# Fitting a nanobody to the helices of a DUF4351 protein

How can a binder cover a surface where greasy side chains lie among polar and charged ones? Burying the former is usually favorable, but pulling the latter out of water carries a cost. This is the problem posed by a helical site on a DUF4351 domain-containing protein from Actinomycetes.

Target sequence: MSTVPPKYTGPFLGKAFREGFKEGFKEGFKKGQARALVAFLEARGLEVSERVRERITGCDDLDLLARWIRRAVTVESSEQLFG

Starting nanobody: QVQLQESGGGLVQPGGSLRLSCAASGRLFSVISASWFRQAPGKEREFVAVARIVLGFTFYADSVQGRFTVSRDDAKNTVYLQMNSLKPEDTAVYYCAILDLDPSRKNNLYWGQGTQVTVSS

Backbone model:
């Protein structure tokens, strides 16, 4: 029947649920963007070594990942993302 | 300040189509990426598609490649997900996410509240 997550009415309970929910979102977002970044580098014809792939996919810093996403347009090698 | 609202979800038969929209209210400055994710009951949130991780580049999860198309209407601050040839395994809550770089050089990640897609006979 309904597929919408239940709504919490209390400010305290709702806040805790939303905070836990948002934390899971950030983790999933980072993983999804990391996969897309690797795919983009490969689509550009750049080699993505296992070391580079692990560094990108293991990144837990959203600001750093965002910087790499922007740099991926212009780098001449995947190693230059870090650089 | 920025809120994302998904719409267009619903119940559809296998093989059917749906078009999801994600409208942003508030001010976006420099969108780095606009993405769709989904989460089925009891599973972790998974990536579906991204638009504009770089200009003109779209990327799709293997499970939706060839069936889903992501697009944007920058004038309307809206991201779309066209879903064709839907399968029961596509059943999930679909979320949009926007990563925006504001003028103070801060990265802001915004999420919508989700829209349910149910594919069932």
């Amino acid at each position: 029947m309904s597929t919408v997550p239940p709504k919490y009415t209390g400010p305290f309970l709702g806040k805790a649920f939303r905070e836990g929910f948002k934390e899971g979102f950030k983790e999933g977002f980072k993983k999804g963007q990391a996969r897309a970044l690797v795919a983009f580098l490969e689509a550009r014809g750049l080699e993505v070594s296992e070391r580079v792939r692990e560094r990108i996919t293991g990144c837990d810093d959203l600001d750093l990942l965002a910087r790499w996403i922007r740099r991926a347009v212009t780098v001449e090698s995947s190693e230059q993302l870090f650089g | 300040q920025v809120q994302l609202q998904e719409s267009g979800g619903g119940l559809v038969q296998p093989g059917g189509s749906l078009r999801l929209s994600c409208a942003a209210s508030g001010r976006l400055f420099s969108v780095i990426s606009a993405s769709w994710f989904r989460q089925a009951p009891g599973k972790e949130r998974e990536f579906v598609a991204v638009a504009r991780i770089v200009l003109g580049f779209t990327f799709y999860a293997d499970s939706v490649q060839g069936r889903f198309t992501v697009s944007r209407d920058d004038a309307k601050n809206t991201v779309y997900l066209q879903m064709n040839s839907l399968k029961p395994e596509d059943t999930a809550v679909y979320y949009c996410a926007i990563l925006d770089l504001d003028p103070s050089r801060k990265n802001n990640l915004y999420w919508g509240q989700g829209t349910q897609v149910t594919v069932s006979s």

All structures here are computed, so every effect on binding is a prediction rather than a measurement. Residues are numbered sequentially along each chain, with no antibody numbering scheme. Substitutions are always in the nanobody, and each mutant is built from and compared with the reference, the best design so far.

## S35M and L109M

In CDR1, S35 hydrogen-bonds to target Q33, and in CDR3, L109 rests against target F29 and L62. What happens when both become methionine?

The mutant is far less likely to bind, by the model, and has no reliable placement on the target. Methionine cannot replace the serine hydroxyl and may crowd its position, though either substitution could be responsible.

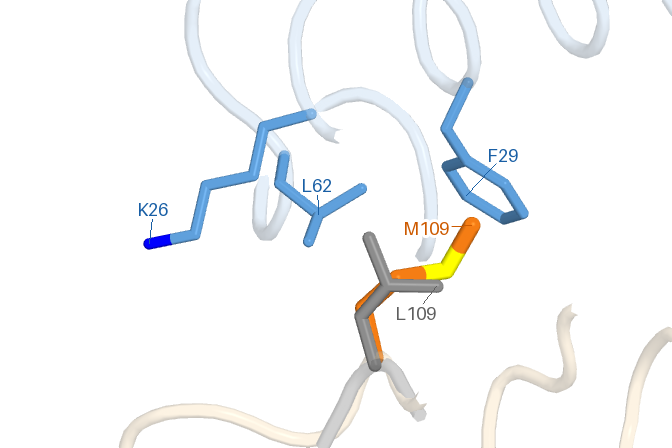
L109M, overlaid on the reference pose near target K26, F29 and L62, with the old side chain gray, the new one orange and target residues blue. Each close-up shows one of several predicted models, with close polar atoms joined by dashes; a bond that most other predictions lack is treated as absent in the text.

## R52L and L55I

Neither R52 nor L55, both in CDR2, makes a consistent contact with the target. How do leucine and isoleucine fare in their places?

The predicted effect is positive, and this mutant becomes the reference. L52 meets target A36 and I69, while I55 lies against target F40, I69 and V73. V54 also reaches target R70, although framework Y95 loses target F21 and F25. The pair probably helps by covering a hydrophobic patch that spans two helices.

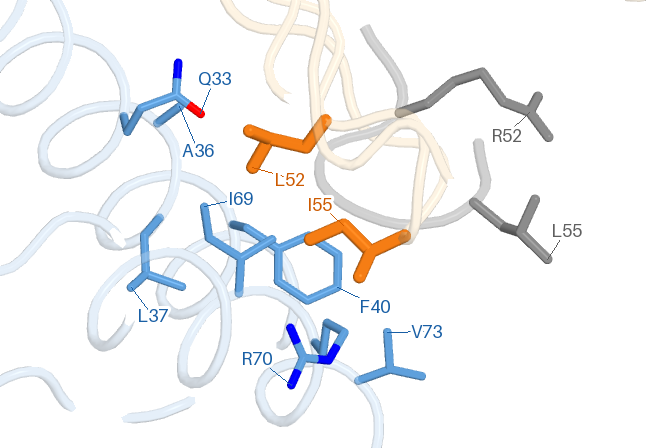
R52L and L55I beside target A36, F40, I69 and V73.

## S33T and L99W

S33 in CDR1 hydrogen-bonds to target Q33, and L99 in CDR3 touches target F29 and L62. What does added bulk do at these positions?

The mutant ranks about level with the reference, which stays. T33 preserves the hydrogen bond, and W99 extends to target Q33, L65, A66 and I69 as well. Meanwhile, I32 loses target R70 and L52 loses target I69, so the larger ring may be trading contacts with its neighbors.

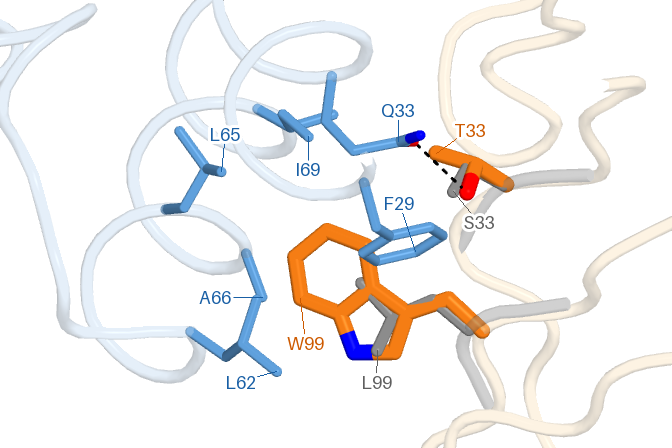
L99W and S33T with target F29, Q33, L62, L65, A66 and I69.

## F57L and N107R

The ring of F57 in CDR2 covers target A39, F40 and A43, while N107 in CDR3 hydrogen-bonds to target D63. How does the complex respond to leucine and arginine here?

The pair is predicted to destabilize it severely, and no dependable binding geometry emerges. Leucine may cover too little of the helix, or arginine may be too long for its site despite the attraction of a nearby carboxylate.

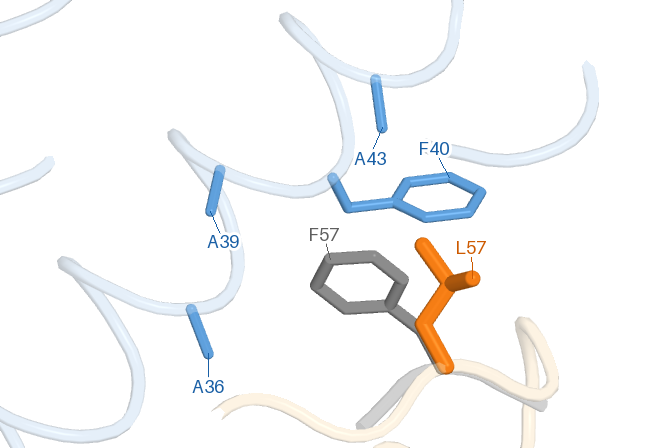
F57L, overlaid on the reference pose beside target A36, A39, F40 and A43.

## L52N and I55L

L52 contacts target A36 and I69, and I55 contacts target F40, I69 and V73. What follows when the first turns polar and the second reverts to leucine?

The mutant ranks lower and is set aside. The nanobody adopts a different pose, with N52 only grazing target Q33 and L55 touching target A36, F40 and I69. An amide probably suits this nonpolar patch poorly, but the altered branching at 55 may also contribute.

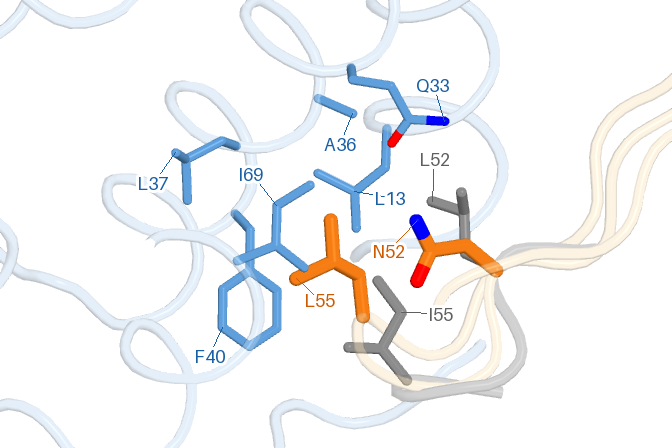
L52N and I55L near target Q33, A36, F40 and I69, with the earlier binder overlaid on the new pose.

## L101E and N107S

In CDR3, L101 only brushes target R70, and N107 hydrogen-bonds to target D63. What do glutamate and serine bring?

Together they are expected to enhance affinity, and both are carried forward. E101 forms a salt bridge with target R70. S107 nestles against target L62 and D63, bonding to D63 through both side chain and backbone. S30 also gains a hydrogen bond to target R70 as I32 loses touch with that residue. Charge pairing and a closer loop fit are both plausible causes.

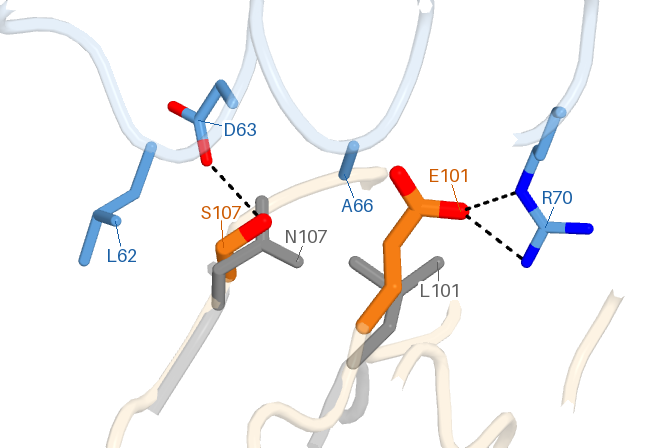
L101E and N107S with target L62, D63, A66 and R70.

## L109A

L109 sits against target F29 and L62. What happens when it is trimmed to alanine?

The predicted effect is neutral, so the reference keeps its leucine. A109 still touches target F29 but no longer reaches L62, and several framework contacts shift. The extra reach of leucine apparently adds little.

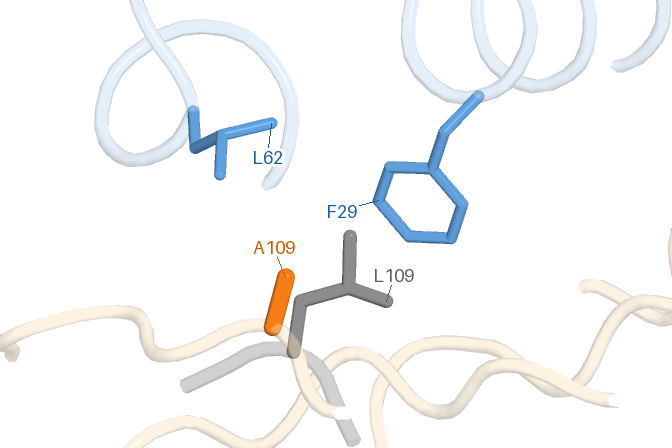
L109A beside target F29 and L62.

## I55V and L109F

I55 touches target F40, I69 and V73, while L109 touches target F29 and L62. How does shrinking one and enlarging the other play out?

The mutant ranks far lower. Yet V55 keeps the same partners, and F109 adds target F25 and K26, so the contacts do not explain the drop. Valine might fill its space loosely, or the new ring might crowd the helix.

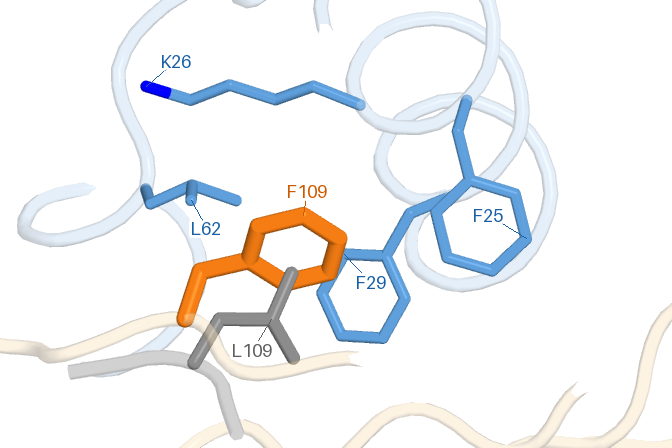
L109F among target F25, K26, F29 and L62.

## S35P and E101K

S35 hydrogen-bonds to target Q33, and E101 pairs with target R70. What is the effect of a proline and a charge reversal?

These substitutions are expected to reduce affinity sharply. P35 touches target F29 but gives up the hydrogen bond, and K101 turns to a salt bridge with target D63. A97 loses target F29, and L109 loses target L62. Proline may distort its strand, and the new ion pair may be a poor replacement for the old.

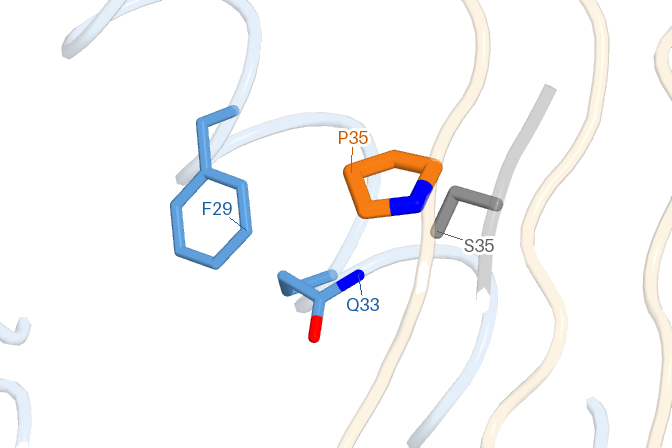
S35P near target F29 and Q33.

## K106S

K106 in CDR3 makes only glancing contact with target D63. Does a serine change the picture?

By the model, the mutant is about as likely to bind as the reference, and it is not retained. S106 likewise just skims target D63, suggesting that the lysine's charge contributes little.

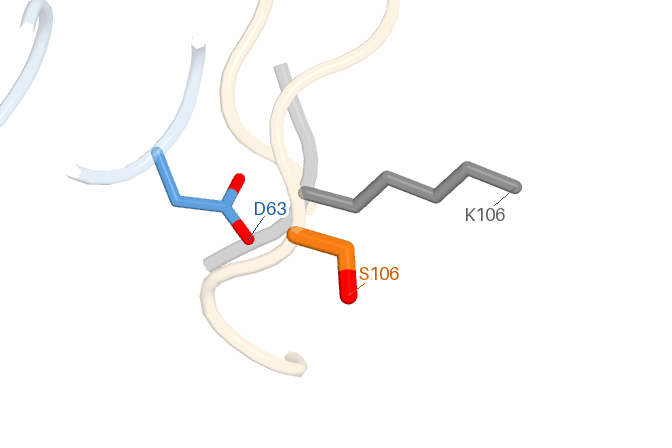
K106S near target D63.

## R105G

Neighboring R105 also lies at the fringe of target D63. What happens when its side chain is removed?

The ranking is essentially unchanged, and the reference stands. G105 remains in marginal contact with target D63, so this part of CDR3 probably lies outside the working interface.

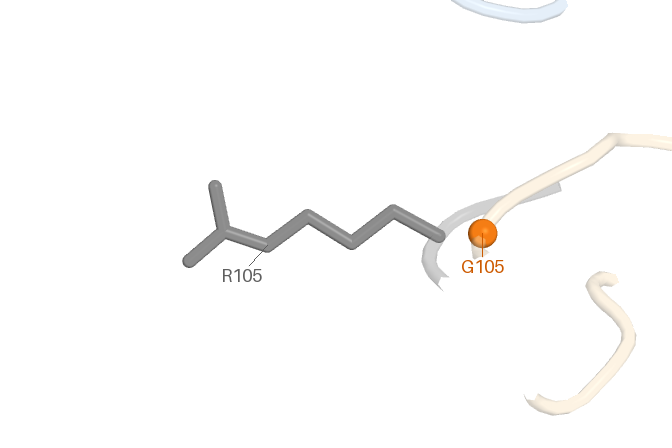
R105G, with no target residue close enough to be drawn.

## S33A and I55M

S33 offers its hydroxyl to target Q33, and I55 lies against target F40, I69 and V73. How do alanine and methionine compare?

The predicted effect is strongly negative, and the nanobody's position becomes uncertain. Alanine lacks the hydroxyl that threonine preserved earlier, while flexible methionine may fit less snugly than branched isoleucine. Their contributions cannot be separated.

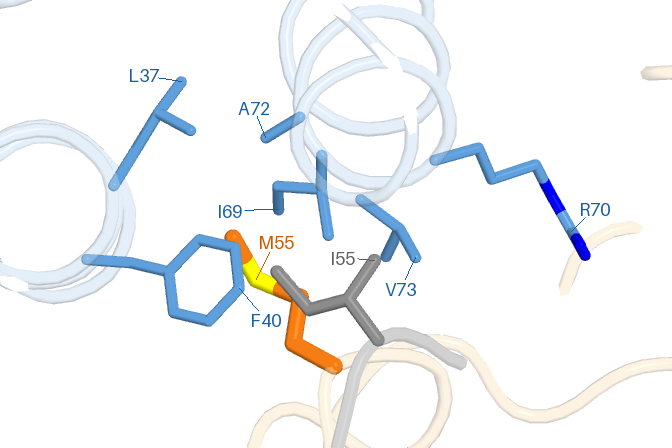
I55M near target L37, F40, I69 and V73.

## F59I

F59 in CDR2 lies along target R35, A36 and A39. What does exchanging its ring for isoleucine do?

The substitution is predicted to stabilize the complex, and it joins the reference. I59 keeps target R35 and A36 but lets go of A39. In the framework, F37 gains target F25, R45 gains target F21, and F47 moves from target G32 to R35. Those shifts also accompany the neutral L109A, so they hardly explain the gain. The smaller side chain may simply sit more easily against the helix.

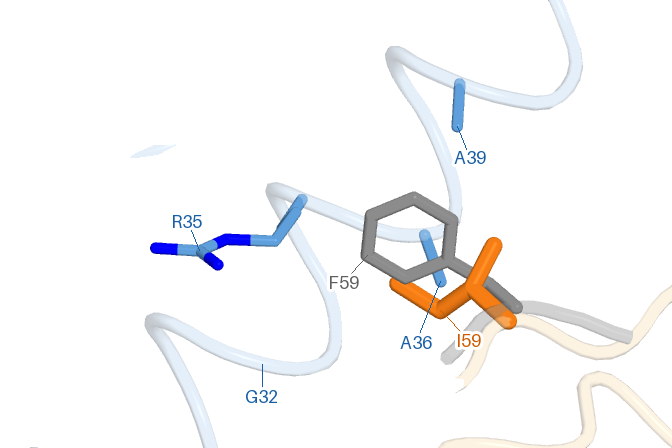
F59I beside target G32, R35, A36 and A39.

## I32S

I32 in CDR1 contacts target A66 and I69. How does a small polar residue fare there?

The mutant is less likely to bind, by the model, so isoleucine stays. S32 makes only faint contact with target R70, and S107 loses a hydrogen bond to the backbone of target L62. The likely cost is the lost nonpolar cover over target A66 and I69.

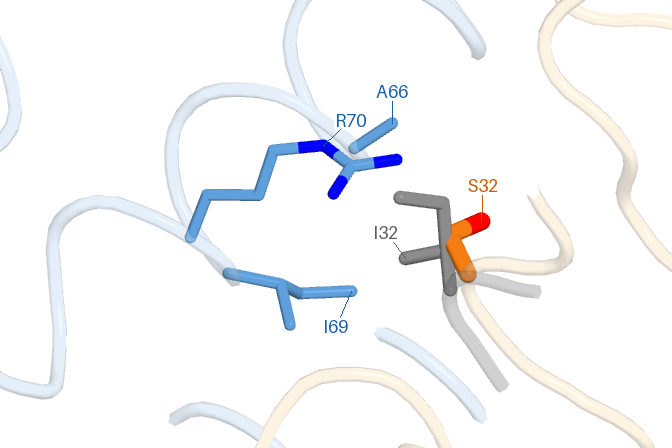
I32S near target A66, I69 and R70.

## I32F and S35Y

In the reference, I32 meets target A66 and I69, and S35 bonds to target Q33. What happens when both become aromatic?

A large loss of affinity is expected. F32 keeps its partners and adds target R70. Y35 abandons target Q33, lying against target G28, F29 and G32 and bonding to the G28 backbone. Elsewhere, S30 and V54 lose target R70. The rings may disturb the fit, and all three mutants that replace S35 fare badly, though each carries a second substitution.

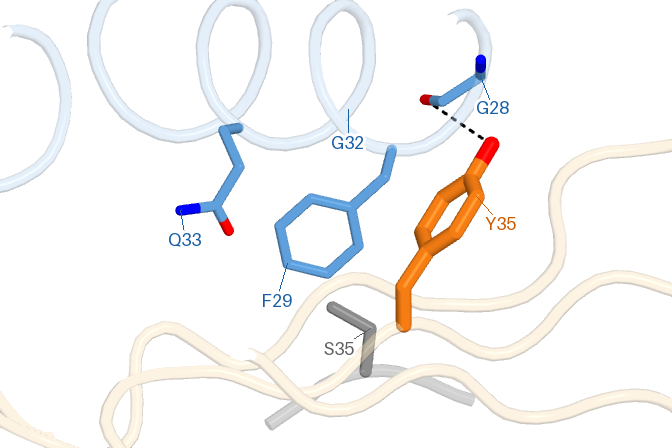
S35Y with target G28, F29, G32 and Q33.

## V54E

V54 in CDR2 rests against target R70. What does a negative charge do beside that arginine?

The mutant ranks far below the reference and is dropped. E54 does form a salt bridge with target R70, and the only contact lost is between R45 and target F21, which leaves the result largely unexplained. The carboxylate may be costly to pull from water, or it may compete with E101 for the same arginine.

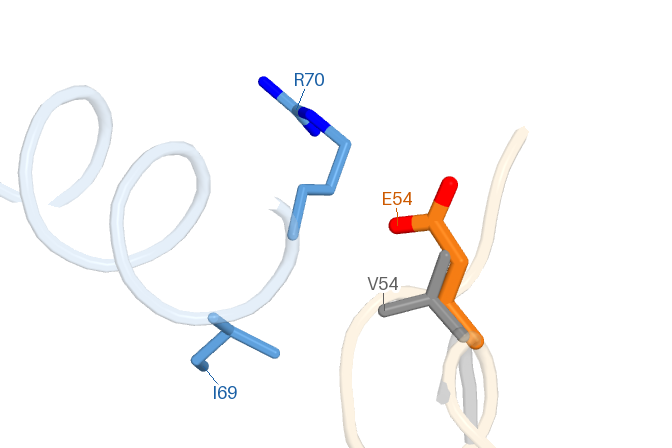
V54E beside target I69 and R70.

## What this target wants from a binder

The best design carries R52L, L55I, F59I, L101E and N107S. It ranks far higher than the starting nanobody, and its interface is predicted with confidence.

Final nanobody: QVQLQESGGGLVQPGGSLRLSCAASGRLFSVISASWFRQAPGKEREFVAVALIVIGFTIYADSVQGRFTVSRDDAKNTVYLQMNSLKPEDTAVYYCAILDEDPSRKSNLYWGQGTQVTVSS

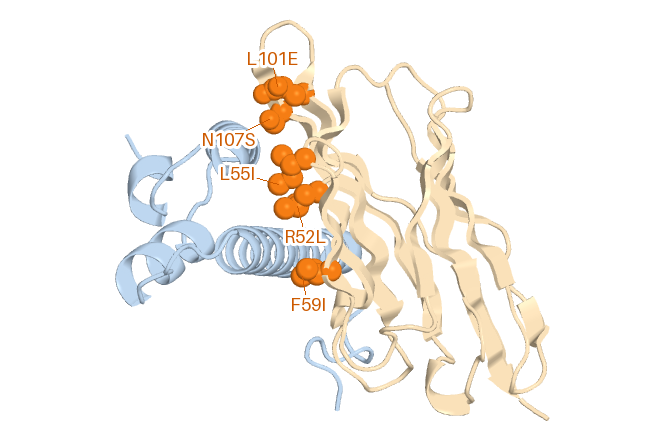
The whole final complex, with the target pale blue, the binder pale orange and side chains that differ from the start as orange spheres.

The predictions favor medium-sized, branched hydrophobic residues against the helices: I32 on target A66 and I69, L52 on target A36 and I69, I55 on target F40, I69 and V73, and I59 on target R35 and A36. Only positions 32 and 59 have support from single substitutions. Aromatic F57 covers target A39, F40 and A43, while framework F37, R45, Y95 and W111 surround the target's phenylalanine-rich stretch from F21 to F29.

Among polar contacts, the favored designs keep small hydroxyl side chains at 33 and 35 for target Q33, glutamate at 101 for target R70, and serine at 107 for target D63. Positions 105, 106 and 109 tolerate the smaller residues tried, and position 99 appears to accept a larger one.

The predictions argue against serine at 32 and glutamate at 54. Paired substitutions also caution against losing the hydroxyl at 33, replacing S35, putting an amide at 52, departing from I55 or F57, reversing the charge at 101, or enlarging 107 and 109. On this surface, an extra contact or salt bridge does not guarantee better predicted binding.